# Fitting a nanobody to a cyclophilin-like domain

How do you cover a surface where oily and charged groups sit side by side? That is the problem posed by this site on a cyclophilin TM1367-like domain-containing protein. Its strands and loops mix aromatic rings with acids and lysines, so a binder must bury nonpolar surface without stranding a charge.

The target sequence is: MVETKILIDFEDIGIVECTLSDENNPRTYAAVLSRIPFESRANTWGAEIYFDTPITASIENSKKKVNIGDVAYWPPGKALCLFFGPTLASKGSEPVAASPVNVIGKVTKNIDVLSKVKDGTRLMVRFT

We start from this nanobody: QVQLQESGGGLVQAGGSLRLSCAASRSLSNLLLMNWYRQPPGMQRELVATINAEGEAFYADSVKGRFTISRDRARNTVYLQMNSLKPEDTGVYYCNALVFNEERDRTERYWGQGTQVTVSS

In silico complex, binder last:
């Protein structure tokens, strides 16, 4: 298992730290790392932040039921997703994706920043 | 370039129904998500319903069981059927499309201009 720390800097709101790993989706993990750093703009979907990326990756070991704090890649939208609570697809408190995602890590610091992020918030993804 | 146009808003008494339409100017072959948002008076816009490319529908808790989102691919139109309307449902309703642009290799978001829904008590 190989781990890499990244930062996501939400302009005027705060910075979250994520720890990515190759444990569950090693090809997606490698693809994501190959395109950092990049800029994007946030979208919200319940307690999920997602944003488009320059990354290309296919469905791998994907799932819809994820955990609070998960960082995942959503192939149809070429997007990274950060889950921090229930989404519109959830039946309870656990996050559920709108369609299957490749989980590649977790938000490890400042997860509370995500609840302040709005549609259109500018962001930067970079290494530490 | 895609244009979205909402229609079907109006004034209705509490307990009534309305059907909103969101017509797209052309076919959305790479549609990822279609959303309905609403903006209550003096408040921020909020997500109401989502339909994904496979036709699965998802709803905010405040409208679950009362609202139904659906898509007519032949007419390039998404609908929001709103039943058992409450004064709290008053606002400007916007449709929003998230589309993957293969030529630019990125997602694009399109908004309609909105349609007013007013629910009187």
């Amino acid at each position: 298992m190989v781990e890499t720390k990244i930062l996501i800097d939400f302009e005027d709101i705060g910075i979250v730290e994520c720890t990515l790993s190759d444990e569950n989706n090693p090809r997606t993990y490698a693809a994501v790392l190959s395109r950092i750093p990049f800029e994007s703009r946030a979208n919200t979907w319940g307690a999920e932040i997602y944003f488009d990326t320059p990354i290309t990756a296919s469905i791998e070991n994907s799932k819809k039921k994820v955990n609070i704090g998960d960082v995942a890649y959503w192939p149809p939208g070429k997007a990274l997703c950060l889950f921090f609570g229930p989404t519109l697809a959830s039946k309870g408190s656990e996050p559920v994706a709108a369609s299957p995602v490749n989980v590649i890590g977790k938000v490890t610091k400042n997860i509370d920043v995500l609840s302040k992020v709005k549609d259109g918030t500018r962001l930067m993804v970079r290494f530490t | 370039q895609v244009q979205l146009q909402e229609s079907g808003g109006g004034l209705v008494q509490a307990g009534g129904s309305l059907r909103l339409s969101c017509a797209a100017s052309r076919s959305l072959s790479n549609l990822l998500l279609m959303n309905w948002y609403r903006q209550p008076p003096g408040m921020q816009r909020e997500l109401v319903a989502t339909i994904n490319a496979e036709g699965e529908a998802f709803y905010a808790d405040s409208v679950k069981g009362r609202f139904t989102i659906s898509r007519d691919r032949a007419r390039n139109t998404v609908y929001l059927q709103m039943n058992s309307l409450k004064p709290e449902d008053t606002g400007v309703y916007y449709c929003n499309a998230l589309v993957f642009n293969e030529e630019r290799d990125r997602t694009e978001r399109y908004w309609g201009q909105g349609t007013q829904v007013t629910v009187s008590s």

Numbering is sequential along each chain, with no antibody scheme. Every structure and binding outcome here is a computer prediction, and none has been measured. Each candidate is compared with the working design, the best so far.

## L32→F

We begin in CDR1, where L32 rests against the target's W74 and P76, and swap it for phenylalanine. The candidate scores far below the starting design. It has no reliable predicted placement, so we can only suspect that the rigid ring fits less well than leucine.

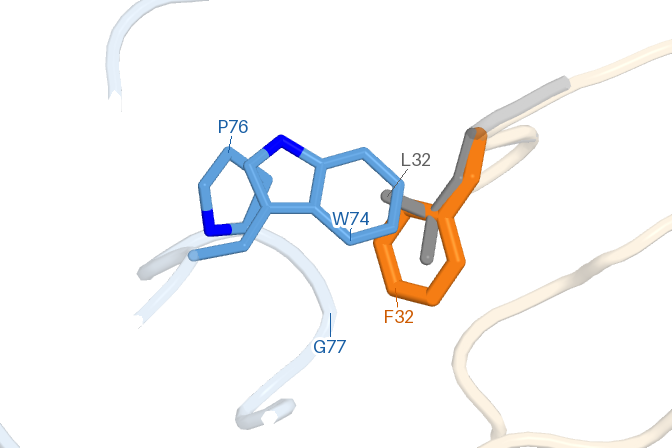
L32→F laid onto the earlier pose near target W74, P76 and G77, with the old side chain gray, the new one orange and target residues blue. These views use one predicted model apiece and draw its polar contacts as dashes; a bond that most other predictions lack is treated as absent in the text.

## A53→V, E56→N and D105→G

In CDR2, A53 has no lasting contact, while E56 forms a salt bridge with target K64. In CDR3, D105 lies against target K78 and pairs with its charge. Swapped together, they score far below the working design, and the binding geometry becomes uncertain. Removing both acids may be costly, but we cannot separate that from the valine's effect.

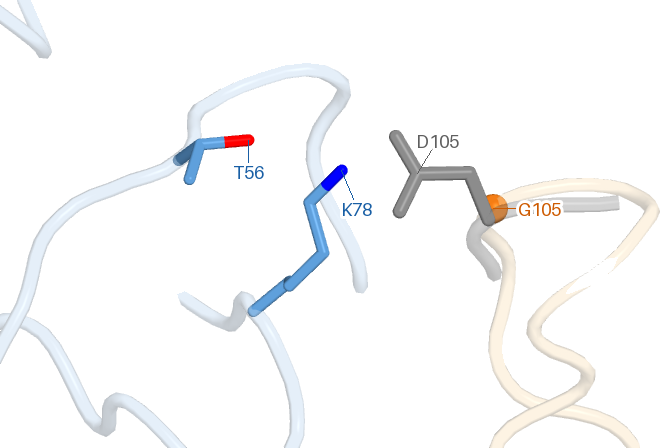
D105→G laid onto the earlier pose, with target T56 and K78.

## Y59→T

Y59 in CDR2 only grazes target L88. With threonine there, the candidate scores about level, and we keep tyrosine. Threonine makes the same faint contact, suggesting that the ring contributes little.

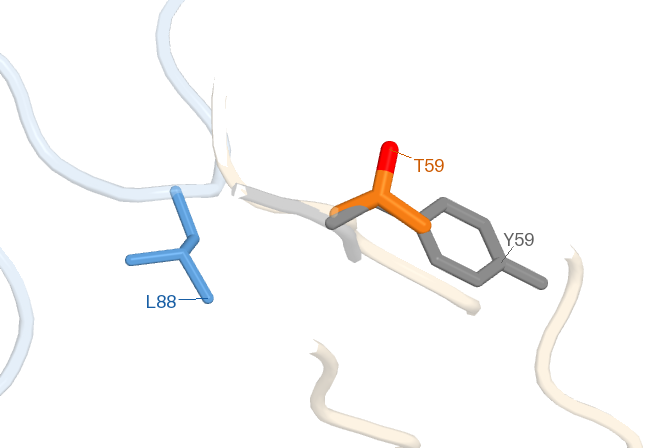
Y59→T beside target L88.

## N30→G, A53→S and F100→L

Neither N30 in CDR1 nor A53 holds a contact, while F100 in CDR3 leans on target K78. This candidate scores above the working design, and all three swaps are carried forward.

G30 and S53 remain off the target, and L100 still meets K78, whose long carbon stem suits a nonpolar neighbor. Binder T107 gains a backbone hydrogen bond to target D52, while binder L98 loses target W74. CDR3 may have settled differently, though no single swap can take the credit.

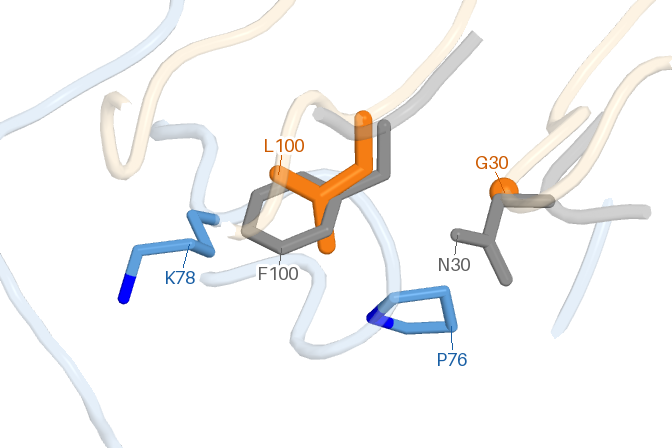
F100→L and N30→G, with target P76 and K78.

## F58→S

F58 in CDR2 spreads its ring across the target's W45, L88, A89 and A98. Serine scores far below it, and the complex can no longer be placed with confidence. A small hydroxyl side chain presumably leaves most of that nonpolar patch uncovered.

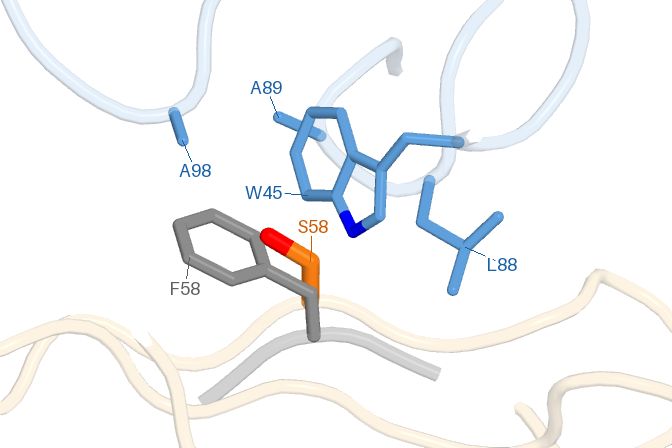
F58→S with target W45, L88, A89 and A98.

## N52→L

Binder N52 in CDR2 initially hydrogen-bonds to the backbone of target A98, but in the working design it just brushes that residue. The leucine candidate scores far above the working design and replaces it.

Leucine settles against A98, probably because an alanine's methyl group suits a hydrocarbon partner. CDR3 changes too: binder R106 gains a salt bridge to target D52 and a hydrogen bond to the backbone of target E39, and binder T107 adds a hydrogen bond to D52. The benefit may therefore extend across the interface.

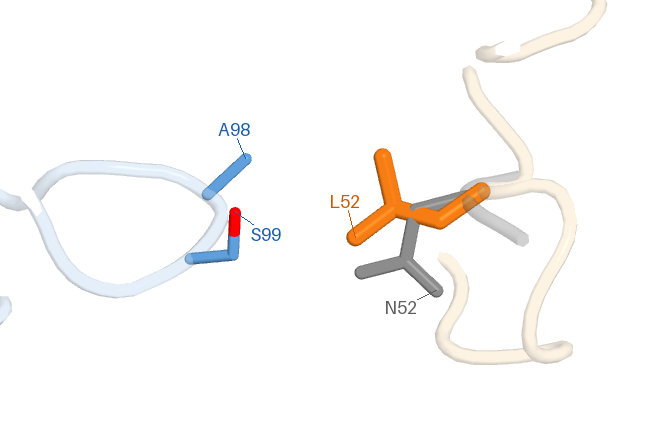
N52→L beside target A98 and S99.

## R109→H

R109 in CDR3 hydrogen-bonds to the target's N43 and Y50. Histidine scores above arginine, so we adopt it. It keeps the bond to N43 and drops the one to Y50. The contacts alone do not explain the gain, although a shorter side chain may be easier to hold in place.

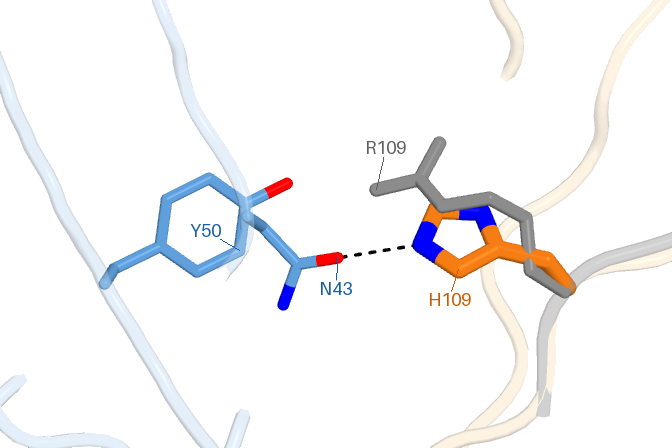
R109→H with target N43 and Y50.

## L32→W

Binder L32 now touches target G77 as well as W74 and P76. Swapping in tryptophan gives a candidate that scores far below the working design. Only the P76 contact survives. As with phenylalanine, an aromatic ring seems unable to follow the contour that leucine fits.

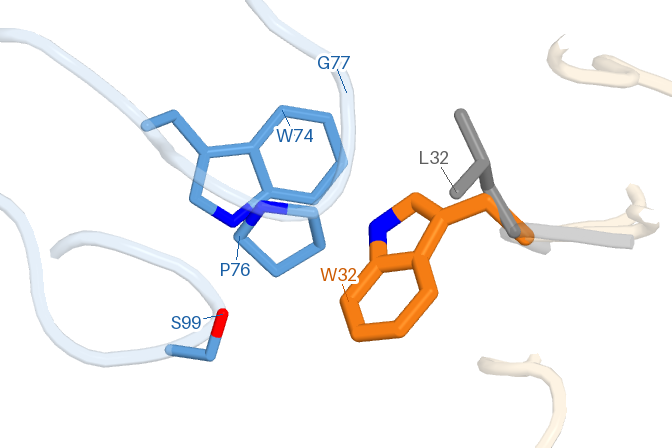
L32→W among target W74, P76, G77 and S99.

## L52→G

Here glycine replaces the CDR2 leucine lying against target A98. The result scores below the working design. Position 52 loses its contact, and although binder L33 gains one with target W74, that apparently cannot make up for uncovering A98.

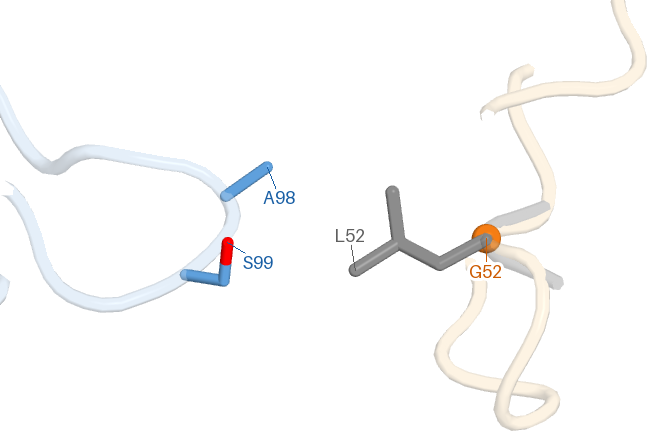
L52→G near target A98 and S99.

## G30→N, M34→V and L52→N

G30 and M34 in CDR1 have no persistent contacts, while binder L52 covers target A98. Together, these swaps score below the working design.

N30 and V34 stay off the target, and N52 hydrogen-bonds to the A98 backbone. Binder L33 and L98 gain target W74 and binder T107 gains G77, but binder L32 loses G77 and R106 loses its bond to target E39. The result fits a preference for leucine at 52, though the CDR1 swaps may contribute.

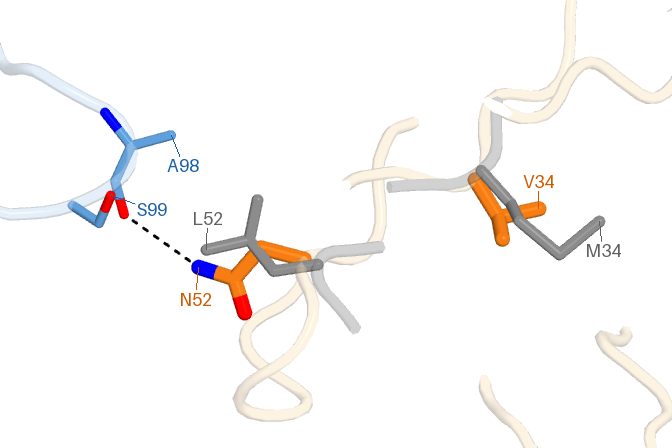
L52→N and M34→V, with target A98 and S99.

## F58→V, L98→P and T107→L

Binder F58 covers the patch around target W45. In CDR3, L98 lies against target Y50, and T107 both touches and hydrogen-bonds to target D52. The combination scores far below the working design.

V58 no longer reaches target A98, and P98 only skims Y50. L107 contacts Y50 and D52 and keeps the backbone bond, but has no hydroxyl to offer the acid. Any of these losses could matter, and new contacts from binder D105 and H109 evidently do not offset them.

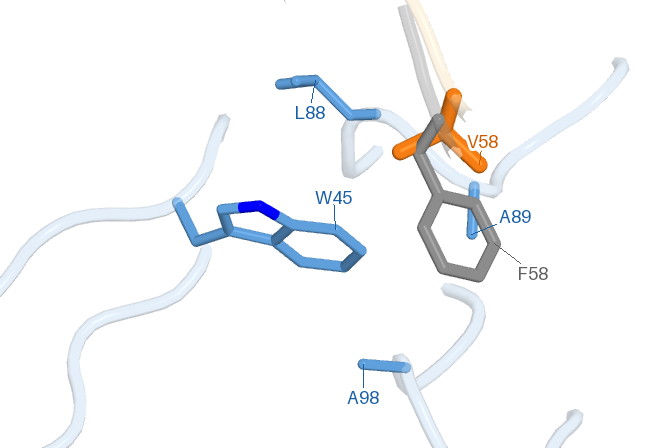
F58→V with target W45, L88, A89 and A98.

## D105→W

This swap puts tryptophan in place of the CDR3 aspartate paired with target K78. The candidate scores about the same as the working design, so aspartate stays. The ring lies against target P54 and K78, and that nonpolar contact may compensate for the missing salt bridge.

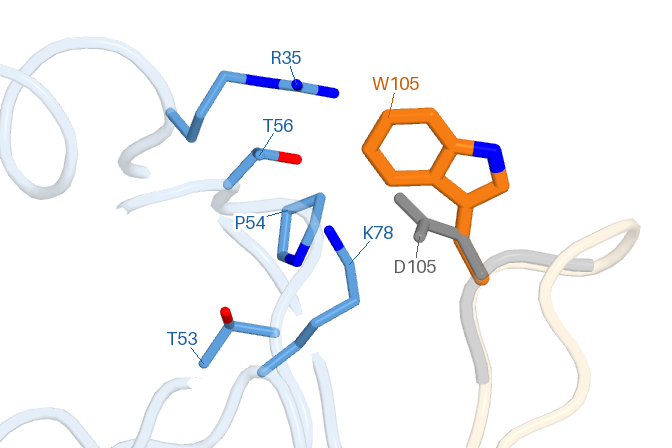
D105→W with target R35, T53, P54, T56 and K78.

## L33→Y

L33 in CDR1 makes only glancing contact with the target's Y50 and W74. Tyrosine here scores below leucine. It makes fuller contact with W74, but binder L32 loses target G77, binder L98 loses Y50, and binder R106 loses its bond to E39. The larger ring probably gains its own contact by displacing others.

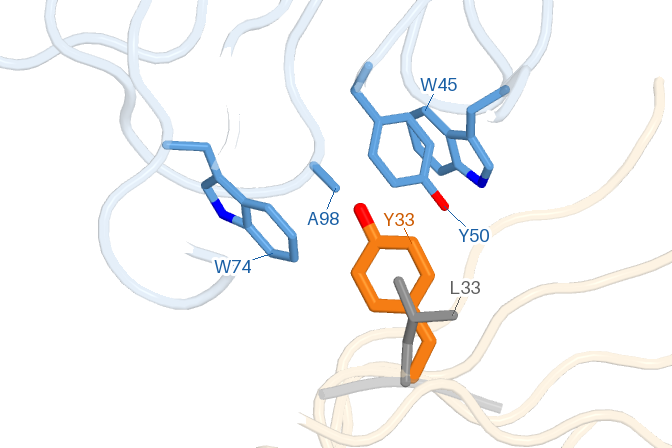
L33→Y among target W45, Y50, W74 and A98.

## L32→Y, L52→I and F58→L

Binder L32 meets target W74, P76 and G77, while binder L52 and F58 share target A98, with F58 also covering W45, L88 and A89. This candidate scores far below the working design.

Y32 keeps W74 and hydrogen-bonds to target S99, but gives up P76 and G77. I52 scarcely reaches A98, and L58 misses it. Some contacts appear elsewhere, while binder E56 and L100 lose their target lysines. We cannot assign blame, but even conservative hydrophobic swaps seem to change the fit.

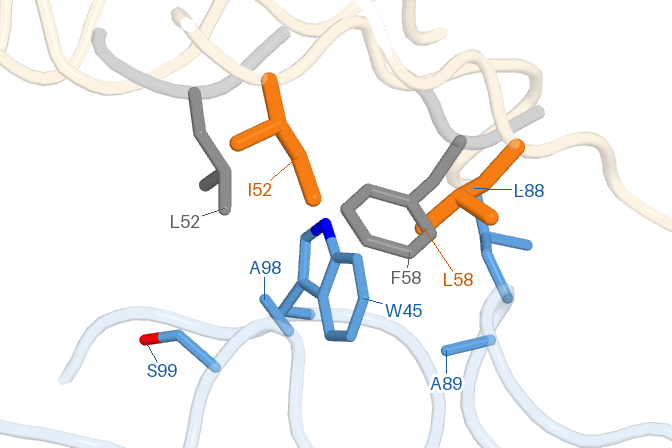
F58→L and L52→I, with target W45, L88, A89, A98 and S99.

## L98→S

Binder L98 in CDR3 sits against the ring of target Y50. With serine alone swapped in, the candidate scores far below the working design. The Y50 contact disappears, and binder R106 lets go of both target E39 and D52. Leucine may cover the ring while also bracing CDR3 for those polar bonds.

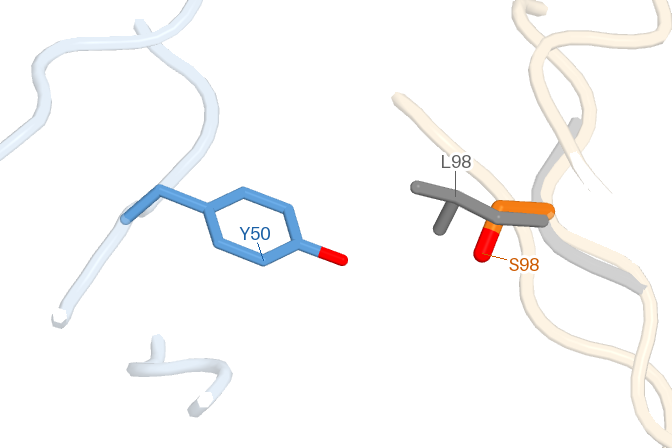
L98→S beside target Y50.

## E56→M

Methionine replaces the CDR2 glutamate paired with target K64. The candidate scores on a par with the working design, and we retain glutamate. M56 only lightly touches target K64 and A98, so the salt bridge appears dispensable, perhaps because water competes for those charges.

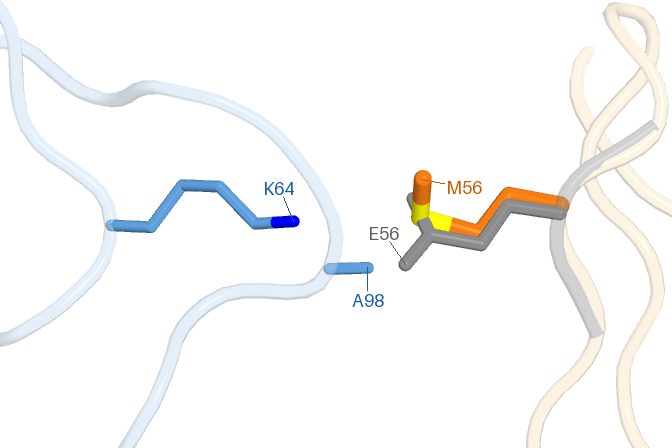
E56→M near target K64 and A98.

## What this target wants

The best design carries N30→G, N52→L, A53→S, F100→L and R109→H. It scores far above the start and has a confidently predicted interface.

Its sequence is: QVQLQESGGGLVQAGGSLRLSCAASRSLSGLLLMNWYRQPPGMQRELVATILSEGEAFYADSVKGRFTISRDRARNTVYLQMNSLKPEDTGVYYCNALVLNEERDRTEHYWGQGTQVTVSS

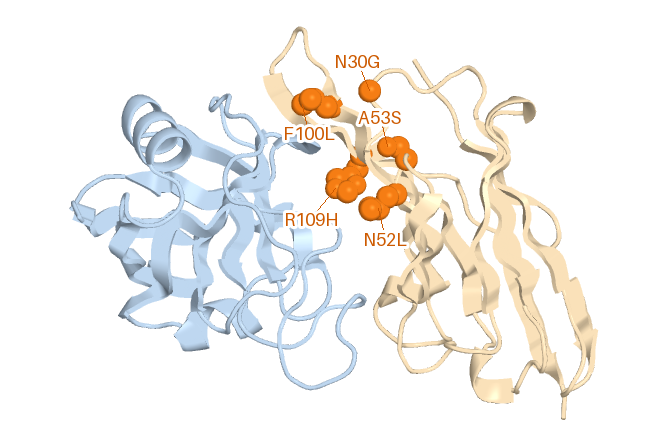
The final complex, with the target pale blue, the binder pale orange and side chains that differ from the start as orange spheres.

The predictions favor nonpolar side chains of particular shapes at four binder positions. Leucine at 32 fits target W74, P76 and G77, and leucine at 52 covers target A98. Phenylalanine at 58 spans target W45, L88, A89 and A98, while leucine at 98 covers target Y50.

Around these, the favored design offers polar partners: binder R106 and T107 for target D52, histidine at 109 for target N43, and binder T50, never varied, for target W45. Binder positions 56, 59 and 105 look more forgiving, since each tolerates a very different side chain when swapped alone.

The predictions argue against aromatic rings at binder position 32, tyrosine at 33, glycine or asparagine at 52, and serine at 58 or 98. They favor side chains that fill their own patch while leaving the neighboring contacts intact.